Computed effects of residue swaps in a minibinder against the DUF695 domain-containing protein from Vibrio

The target was the DUF695 domain-containing protein from Vibrio, with this sequence: MSLNLEETAWSIAQGRTPEYKFEIRFRQFKEKPPTTEYGQRLNIFWEMSDVLSNGFPNKSELDKLHDFENRLIEAVENDEFSIMSMVLTGNGERELVFHTPDPQEFVSRLSSMPQEQVPYPIQINLNEDPEWDYYFDEISNIRGA
The binder was a 77-residue minibinder, and the first parent sequence was: VTRAERRRDRRRYERELREALAAAGIPVDPDLRLWPILVHSDDDPDPQVQVRAAHGGRRYLAVYDAERDEWTVERLN

Predicted structure:
């Protein structure tokens, strides 16, 4: 199946809660994504060590995040095995949102990609989300604001 | 699963991972930070946990079985 992910666009929204500021990078799909086929959602939470006072990563942390994200995208998305829909940043944490048909294979690829001497500071939530409610609810909130 | 819950679980399972590696005879530098990969589900309070570790040119996979409350450690090479 070809999704033409390289032709999708990314957009940025910024917001805040009473406690902190945040940024959402989200993918815009030209056609409805195949949500049922990619019905398993993984939320990958990266806990930052080097954080600016506003809760965003400093340059050193951002470099680590970019390396991790590039490796992960190459491992799980470049062959269209999974689809990344959003990246949420703020409050000393970055969240990557992926959708996949096979979460066990996803974690296997994550574990098998290049690693650093210091483990990646990540934790993962896995849930069924065959309608991509997580993504569409967030997009609706951004556009309804 | 909240961020606070994720941090609490990380600290707990890091401690248990050190104990499991020690019980398997794998020396772990006490200053080396271990960060077990925890996979949580909203429907299951017990995370799936695994960590790859390396010592002396050997690589290991440690897996926690929440139903048995047991760690298994397997040498990969």
């Amino acid at each position: 199946m070809s999704l033409n992910l390289e032709e999708t666009a990314w957009s940025i929204a910024q917001g805040r809660t009473p406690e902190y500021k945040f940024e959402i990078r989200f993918r815009q799909f030209k056609e409805k994504p195949p949500t049922t086929e990619y019905g398993q959602r993984l939320n990958i939470f990266w806990e930052m060590s080097d954080v600016l006072s506003n809760g965003f990563p400093n340059k050193s942390e951002l470099d680590k995040l970019h390396d991790f994200e590039n490796r992960l995208i190459e491992a799980v998305e470049n062959d269209e095995f999974s689809i990344m829909s959003m990246v949420l940043t703020g409050n000393g944490e970055r969240e990557l949102v992926f959708h996949t048909p096979d979460p066990q294979e996803f974690v296997s690829r994550l574990s098998s990609m290049p690693q650093e001497q210091v483990p990646y500071p990540i934790q993962i939530n896995l849930n069924e989300d065959p309608e991509w409610d997580y993504y569409f609810d967030e997009i609706s909130n951004i556009r309804g604001a | 699963v909240t961020r606070a819950e994720r941090r609490r679980d990380r600290r707990r399972y890091e401690r248990e991972l050190r104990e499991a590696l020690a019980a398997a005879g794998i020396p772990v530098d006490p200053d080396l930070r271990l960060w077990p990969i925890l996979v949580h589900s909203d429907d299951d309070p017990d995370p799936q946990v695994q960590v790859r570790a390396a010592h002396g040119g050997r690589r290991y996979l440690a897996v926690y079985d929440a139903e048995r409350d047991e760690w298994t450690v397997e040498r990969l090479n």
Every structure here was modelled and every effect on binding was computed from such models, so each outcome is a prediction and not a measurement.

1. The first variant carried one swap, serine 41 to aspartate, and was predicted to be tolerated, with essentially no change; the parent sequence stayed as it was. Ser41 sat in a binder loop and made only slight contact with the target's Leu126 and Asn127. Asp41 had no reliably modelled position. With so little contact at stake, there was probably not much for the swap to disturb.

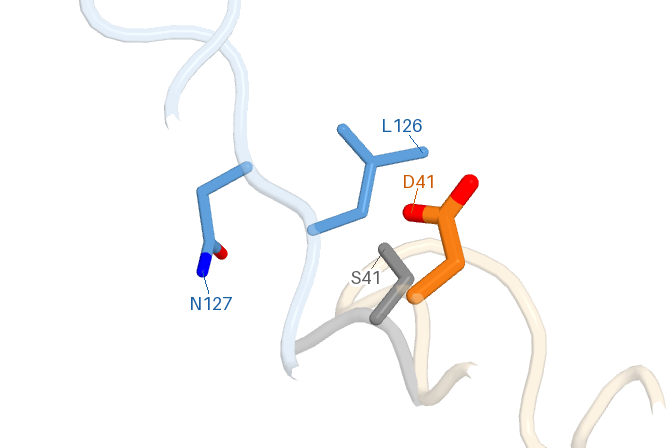
Serine 41 to aspartate, with the old side chain in gray, the new one in orange and the target's Leu126 and Asn127 in blue. Throughout, dashed lines are the polar contacts of just the one model drawn; the text counts only contacts that most of the models share.

2. The second variant combined arginine 6 to phenylalanine with isoleucine 37 to glutamine, and was expected to be a weaker binder than the parent sequence, which was kept. On the binder's first helix, Arg6 had packed against the target's Phe45 and Gln123 and formed a salt bridge with its Glu93. On the first strand, Ile37 had lightly touched the target's Ser111 and Ile124. Neither new residue was placed with confidence. Phenylalanine cannot pair with Glu93 by charge, which may have contributed, but the two swaps were not separated.

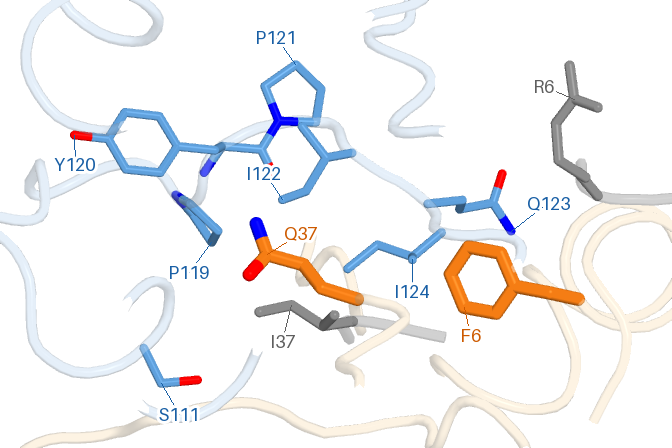
Arginine 6 to phenylalanine and isoleucine 37 to glutamine, laid onto the earlier design's pose, with target residues Ser111 and Pro119 to Ile124.

3. The third variant made three swaps, arginine 3 to lysine, arginine 6 to lysine and aspartate 42 to leucine, and was computed to be unfavorable; the parent sequence was retained. Arg3, on the first helix, had formed salt bridges with the target's Glu47 and Glu93, and its side chain had hydrogen-bonded to the backbone of Asn91 and Gly92. Arg6 also paired with Glu93, while the backbone of Asp42, in a loop, bonded to Asn127. None of these contacts was reliably recovered. Lysine keeps the positive charge, so charge alone does not account for the result, and the swaps cannot be ranked against one another.

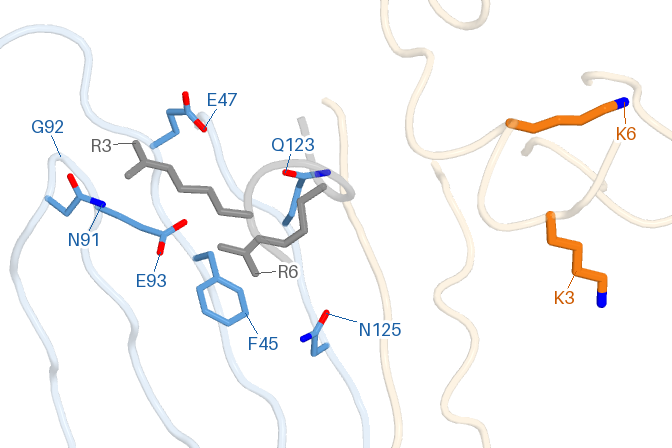
Arginine 3 to lysine and arginine 6 to lysine, laid onto the earlier design's pose, with target residues Phe45, Glu47, Asn91, Gly92, Glu93, Gln123 and Asn125.

4. The fourth variant carried arginine 10 to lysine and was predicted to be strongly advantageous, so it became the parent sequence. Residue 10, on the first helix, only brushed the target's Gln123 both before and after. The differences lay elsewhere: the backbone of the binder's Val1 gained a hydrogen bond to Asn125, and Trp35 moved from Glu47 and Pro121 toward Gln115, with its side chain bonding to the backbone of Glu116. A backbone pairing between the binder's Leu38 and the target's Ile124 was lost. The charge at position 10 was unchanged, and these mixed shifts do not clearly explain so large a gain.

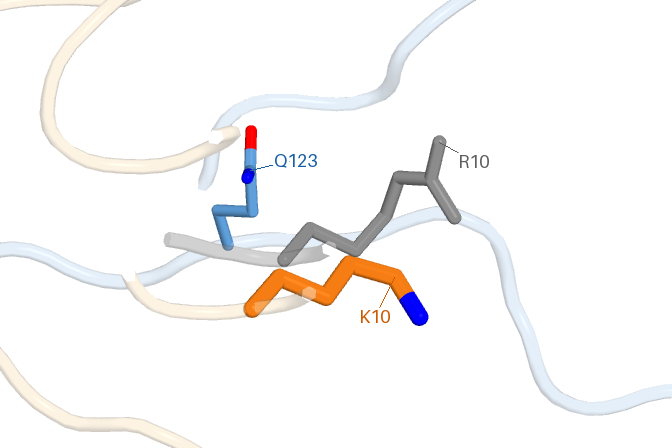
Arginine 10 to lysine, with the target's Gln123.

5. The fifth variant combined arginine 3 to proline, isoleucine 37 to valine and leucine 38 to lysine, and was computed to be highly unfavorable; the parent sequence, with Lys10, was kept. In that parent, Arg3 still paired with the target's Glu47 and Glu93, and Ile37 now packed against Val107, Leu110 and Ser111. Leu38 touched Ile124 only lightly. No replacement had a dependable position. Proline has no charge to offer the two glutamates and fits poorly within helices, a plausible part of the loss, though the other swaps may share it.

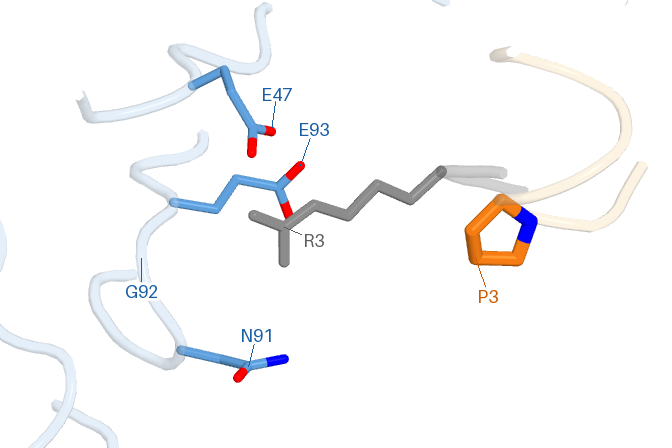
Arginine 3 to proline, laid onto the earlier design's pose, with target residues Glu47, Asn91, Gly92 and Glu93.

6. The sixth variant made arginine 3 to tyrosine alone and was expected to be a much weaker binder, leaving the parent sequence in place. Tyr3 hydrogen-bonded to the target's Glu47 and packed against it, but the salt bridges to Glu47 and Glu93 and the bond to the backbone of Asn91 were gone. Nearby, Arg6 of the binder also lost its salt bridge with Glu93 and its backbone bond to Gln123, and Val1 lost its bond to Asn125. A neutral ring probably could not replace a positive charge facing two acidic residues.

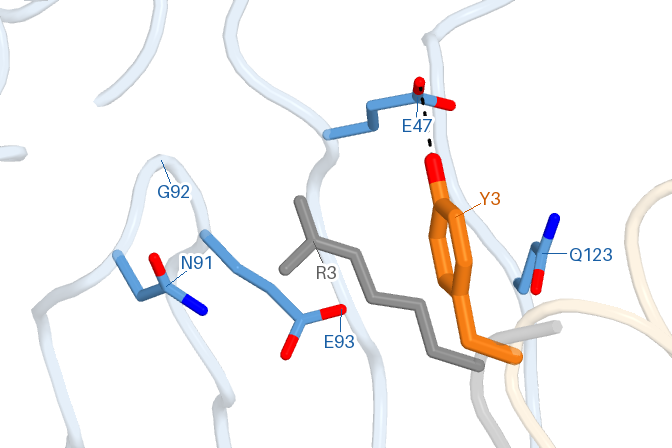
Arginine 3 to tyrosine, with target residues Glu47, Asn91, Gly92, Glu93 and Gln123.

7. The seventh variant carried isoleucine 37 to leucine and was predicted to be advantageous; it became the parent sequence. On the binder's first strand, Ile37 had packed against the target's Val107, Leu110 and Ser111, whereas Leu37 packed against Ile124. The backbone of Leu38 regained its pairing with Ile124, and His40 gained a hydrogen bond to Gln123, while Trp35 no longer packed against Gln115. Both side chains are greasy and similar in size, so the benefit may have come from the altered fit and not from a change in chemistry.

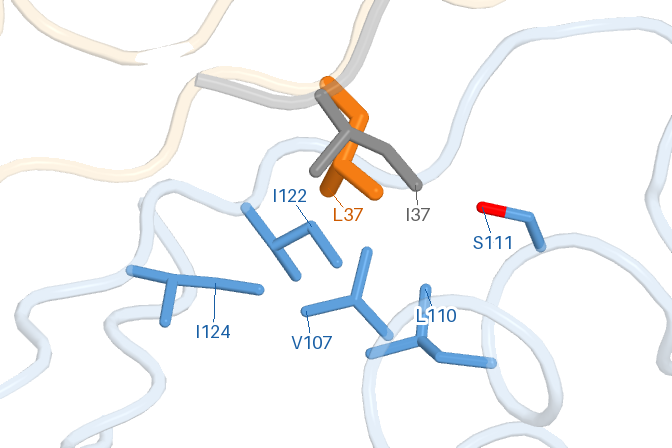
Isoleucine 37 to leucine, with target residues Val107, Leu110, Ser111, Ile122 and Ile124.

8. The eighth variant changed the same position, leucine 37 to glutamate, and was computed to be highly unfavorable, so the parent sequence kept Leu37. The model placed the binder differently on the target: Glu37 packed against Leu62 and formed a salt bridge with Arg94, but lay close to the like-charged Glu69. A charged side chain was probably a poor match for the greasy surface that Leu37 had used at Ile124.

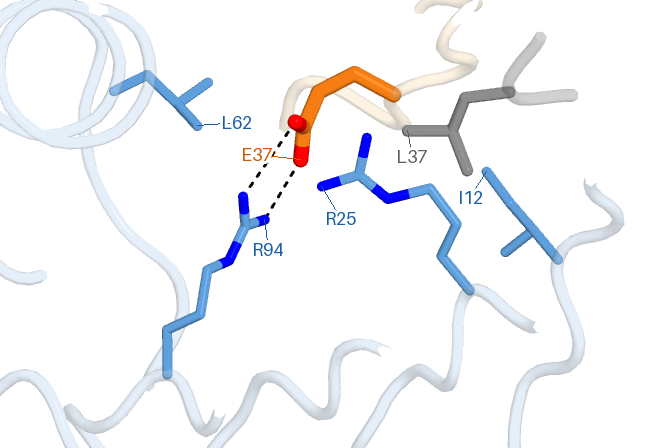
Leucine 37 to glutamate, with the old binder laid onto the new pose and target residues Ile12, Arg25, Leu62 and Arg94.

9. The ninth variant carried leucine 38 to methionine and was predicted to be tolerated, with no meaningful change; the parent sequence stayed the same. Residue 38, on the first strand, kept its backbone pairing with the target's Ile124, though the binder's His40 lost its hydrogen bond to Gln123. Methionine is also uncharged and greasy, which may be why the swap made so little difference.

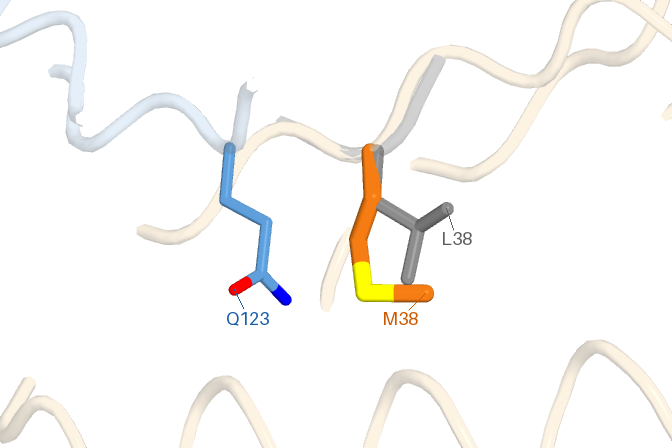
Leucine 38 to methionine, with the target's Gln123.

10. The tenth variant combined valine 1 to isoleucine, arginine 3 to glutamate and leucine 38 to glutamate, and was expected to be a far weaker binder; the parent sequence was kept. Val1 had bonded through its backbone to the target's Asn125, Arg3 had paired with Glu47 and Glu93, and the backbone of Leu38 had paired with Ile124. No confident placement was found for any of the new residues. Glutamate at position 3 would face two target glutamates of the same charge, a likely source of repulsion, but the individual effects were not isolated.

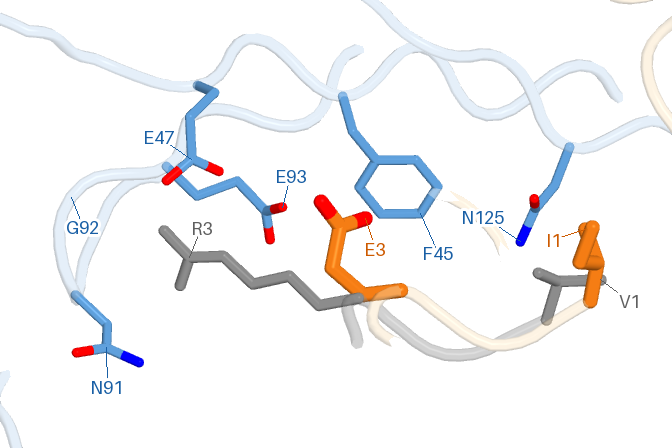
Valine 1 to isoleucine and arginine 3 to glutamate, laid onto the earlier design's pose, with target residues Phe45, Glu47, Asn91, Gly92, Glu93 and Asn125.

11. The eleventh variant paired aspartate 9 to asparagine with leucine 37 to isoleucine and was computed to be favorable; both swaps entered the parent sequence. Residue 9, on the first helix, had no steady target contact before or after. Ile37 returned to packing against the target's Val107, Leu110 and Ser111, and the side chain of the binder's Ser41 gained a hydrogen bond to the backbone of Leu126. Since leucine had outranked isoleucine at position 37 when tested alone, the gain may have depended on Asn9 or on the combination, and the contacts do not settle which.

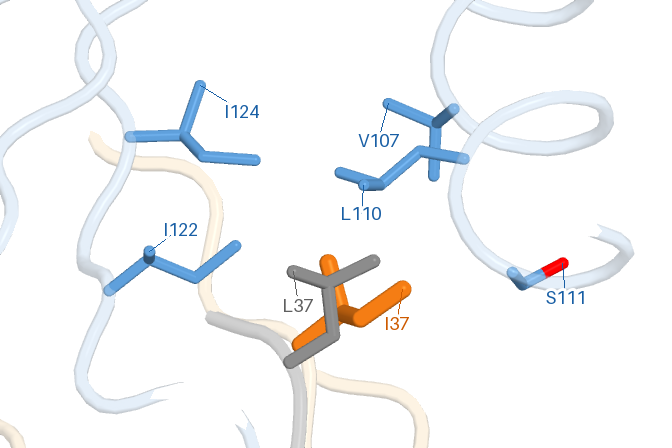
Leucine 37 to isoleucine, with target residues Val107, Leu110, Ser111, Ile122 and Ile124.

12. The twelfth variant combined leucine 17 to valine, isoleucine 37 to leucine and aspartate 44 to alanine, and was expected to be a stronger binder; all three swaps were carried into the parent sequence. Residues 17, on the first helix, and 44, in a loop, had no steady target contact in either version. Leu37 packed against the target's Val107, without the earlier packing on Leu110 and Ser111. The contacts therefore do not explain the improvement, and no single swap can be credited.

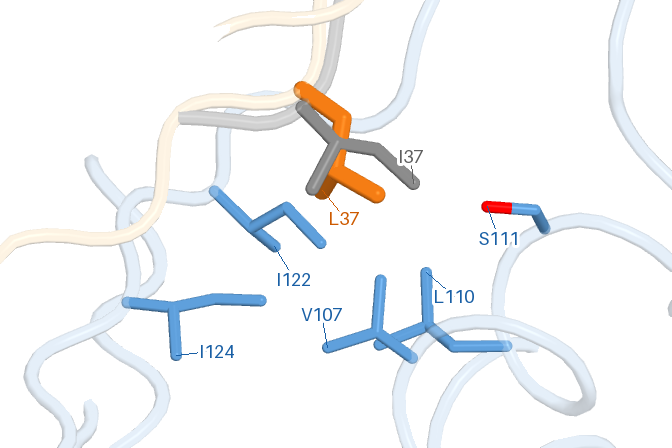
Isoleucine 37 to leucine, with target residues Val107, Leu110, Ser111, Ile122 and Ile124.

13. The thirteenth variant made three swaps on the first helix, arginine 3 to leucine, arginine 6 to tyrosine and arginine 7 to methionine, and was predicted to be severely damaging; the parent sequence was unchanged. Arg3 had paired with the target's Glu47 and Glu93, Arg6 with Glu93, and Arg7 with Glu47. None of the replacements was confidently positioned. All three are neutral, so losing the positive charge opposite these glutamates probably mattered, although the share due to each position is unknown.

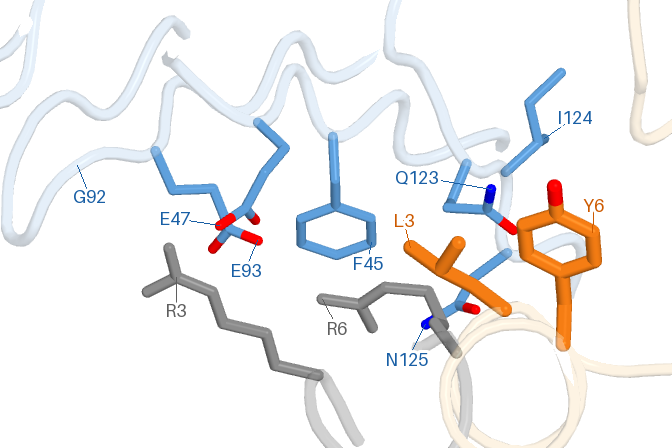
Arginine 3 to leucine and arginine 6 to tyrosine, laid onto the earlier design's pose, with target residues Phe45, Glu47, Gly92, Glu93, Gln123, Ile124 and Asn125.

14. The fourteenth variant combined lysine 10 to serine, leucine 34 to proline and leucine 38 to serine, and was computed to be highly unfavorable, so the parent sequence was kept. Lys10 had packed against the target's Gln123, Leu34 had grazed Pro119, and the backbone of Leu38 had paired with Ile124. The new residues could not be placed reliably. Proline lacks the backbone hydrogen that strands commonly use for pairing, so it may have disturbed the first strand, but the swaps were not tested apart.

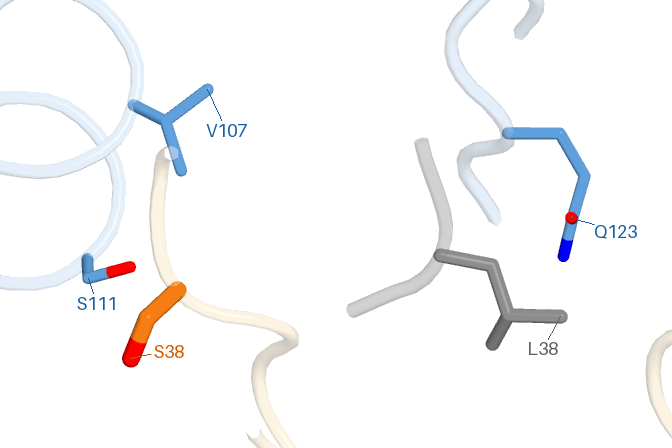
Leucine 38 to serine, laid onto the earlier design's pose, with target residues Val107, Ser111 and Gln123.

15. The fifteenth variant joined arginine 6 to threonine, arginine 7 to phenylalanine and valine 39 to serine, and was expected to be a much weaker binder; the parent sequence stood. Arg6 and Arg7 had formed salt bridges with the target's Glu93 and Glu47, respectively, and Val39, on the first strand, had packed against Ile124 and Leu126. No new side chain had a trustworthy position. The variant gave up both positive charge and greasy surface, either of which could have contributed.

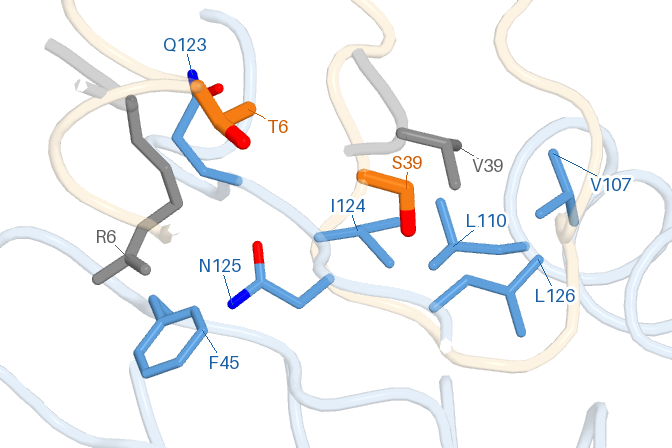
Arginine 6 to threonine and valine 39 to serine, laid onto the earlier design's pose, with target residues Phe45, Val107, Leu110, Gln123, Ile124, Asn125 and Leu126.

16. The sixteenth variant carried valine 39 to asparagine alone and was predicted to be severely damaging, leaving the parent sequence with Val39. That valine had packed against the target's Ile124 and Leu126, and Asn39 had no dependable modelled position. A polar amide was probably a poor substitute for a greasy side chain against two greasy neighbors.

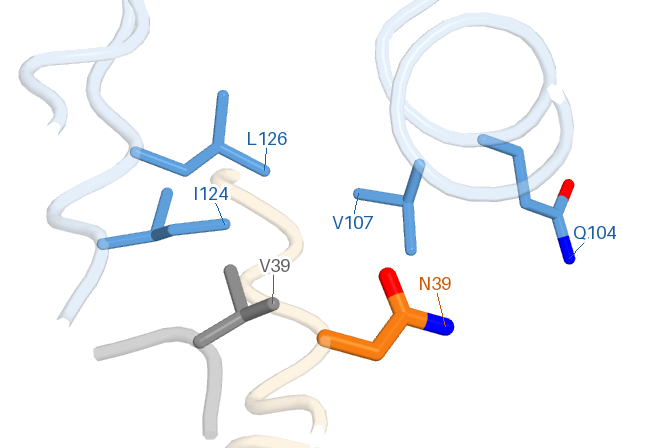
Valine 39 to asparagine, laid onto the earlier design's pose, with target residues Gln104, Val107, Ile124 and Leu126.

17. The seventeenth variant made arginine 3 to serine alone and was computed to be unfavorable; Arg3 remained in the parent sequence. Ser3 only grazed the target's Glu93, in place of the salt bridges to Glu47 and Glu93 and the side-chain bond to the backbone of Asn91. The backbone pairing of the binder's Leu38 with Ile124 was also lost. Serine is short and neutral, so it probably could not serve the two glutamates.

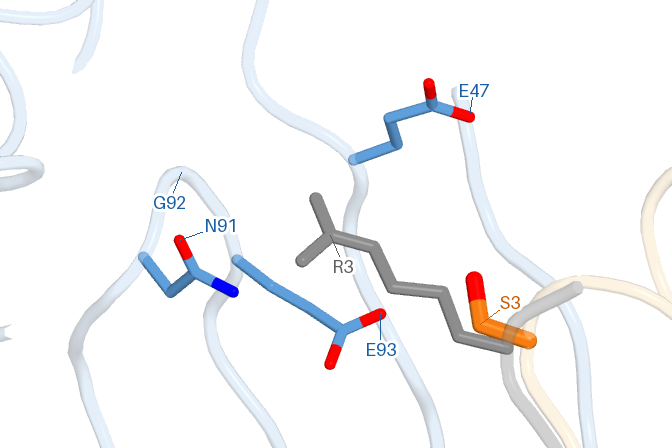
Arginine 3 to serine, with target residues Glu47, Asn91, Gly92 and Glu93.

18. The eighteenth variant carried lysine 10 to phenylalanine and was predicted to be tolerated, ranking level with the parent sequence, which was not replaced. Both Lys10 and Phe10 packed against the target's Gln123. The preserved contact suggests that a positive charge was not essential at this position.

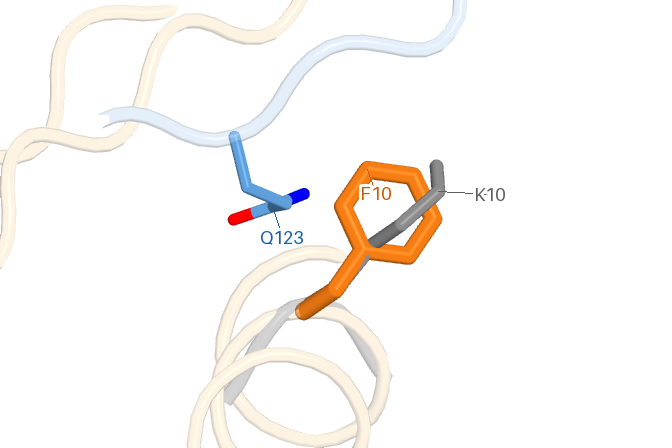
Lysine 10 to phenylalanine, with the target's Gln123.

The best design overall was the twelfth variant, which differed from the starting sequence by asparagine 9, lysine 10, valine 17, leucine 37 and alanine 44. It was expected to be a far stronger binder than the start, and its modelled interface was confident. Its sequence was: VTRAERRRNKRRYEREVREALAAAGIPVDPDLRLWPLLVHSDDAPDPQVQVRAAHGGRRYLAVYDAERDEWTVERLN

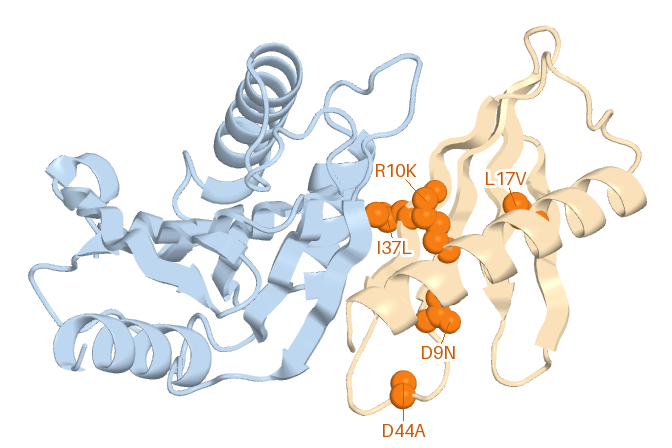
The whole final complex, with the target in pale blue, the binder in pale orange and the side chains that differ from the start as orange spheres.

What this target wants from a binder

The predictions favor a positively charged helix face opposite the target's Glu47 and Glu93. Position 3 most clearly calls for arginine: tyrosine and serine each lost ground alone, and lysine, proline, glutamate and leucine did so alongside other swaps. Arginine also looks preferable at positions 6 and 7, but their replacements were tested only in combinations. Position 10 is more permissive, since lysine and phenylalanine ranked alike there.

On the first strand, the predictions favor greasy side chains facing the target's Val107, Ile124 and Leu126. Position 39 suits valine, and asparagine was strongly damaging there. Position 37 suits leucine, with isoleucine workable in some backgrounds and glutamate to be avoided. Position 38 accepts leucine or methionine; lysine, glutamate and serine appeared only in losing combinations, so caution about them is reasonable but unproven. The strand's backbone pairing with Ile124 and Leu126, through residues 38 and 40, is also worth preserving, as are the modelled contacts of Trp35 with Glu116 and Pro119.

Swaps away from the interface, at positions 9, 17 and 44, accompanied gains that the contacts do not explain. They merit testing one at a time before any general rule is drawn from them.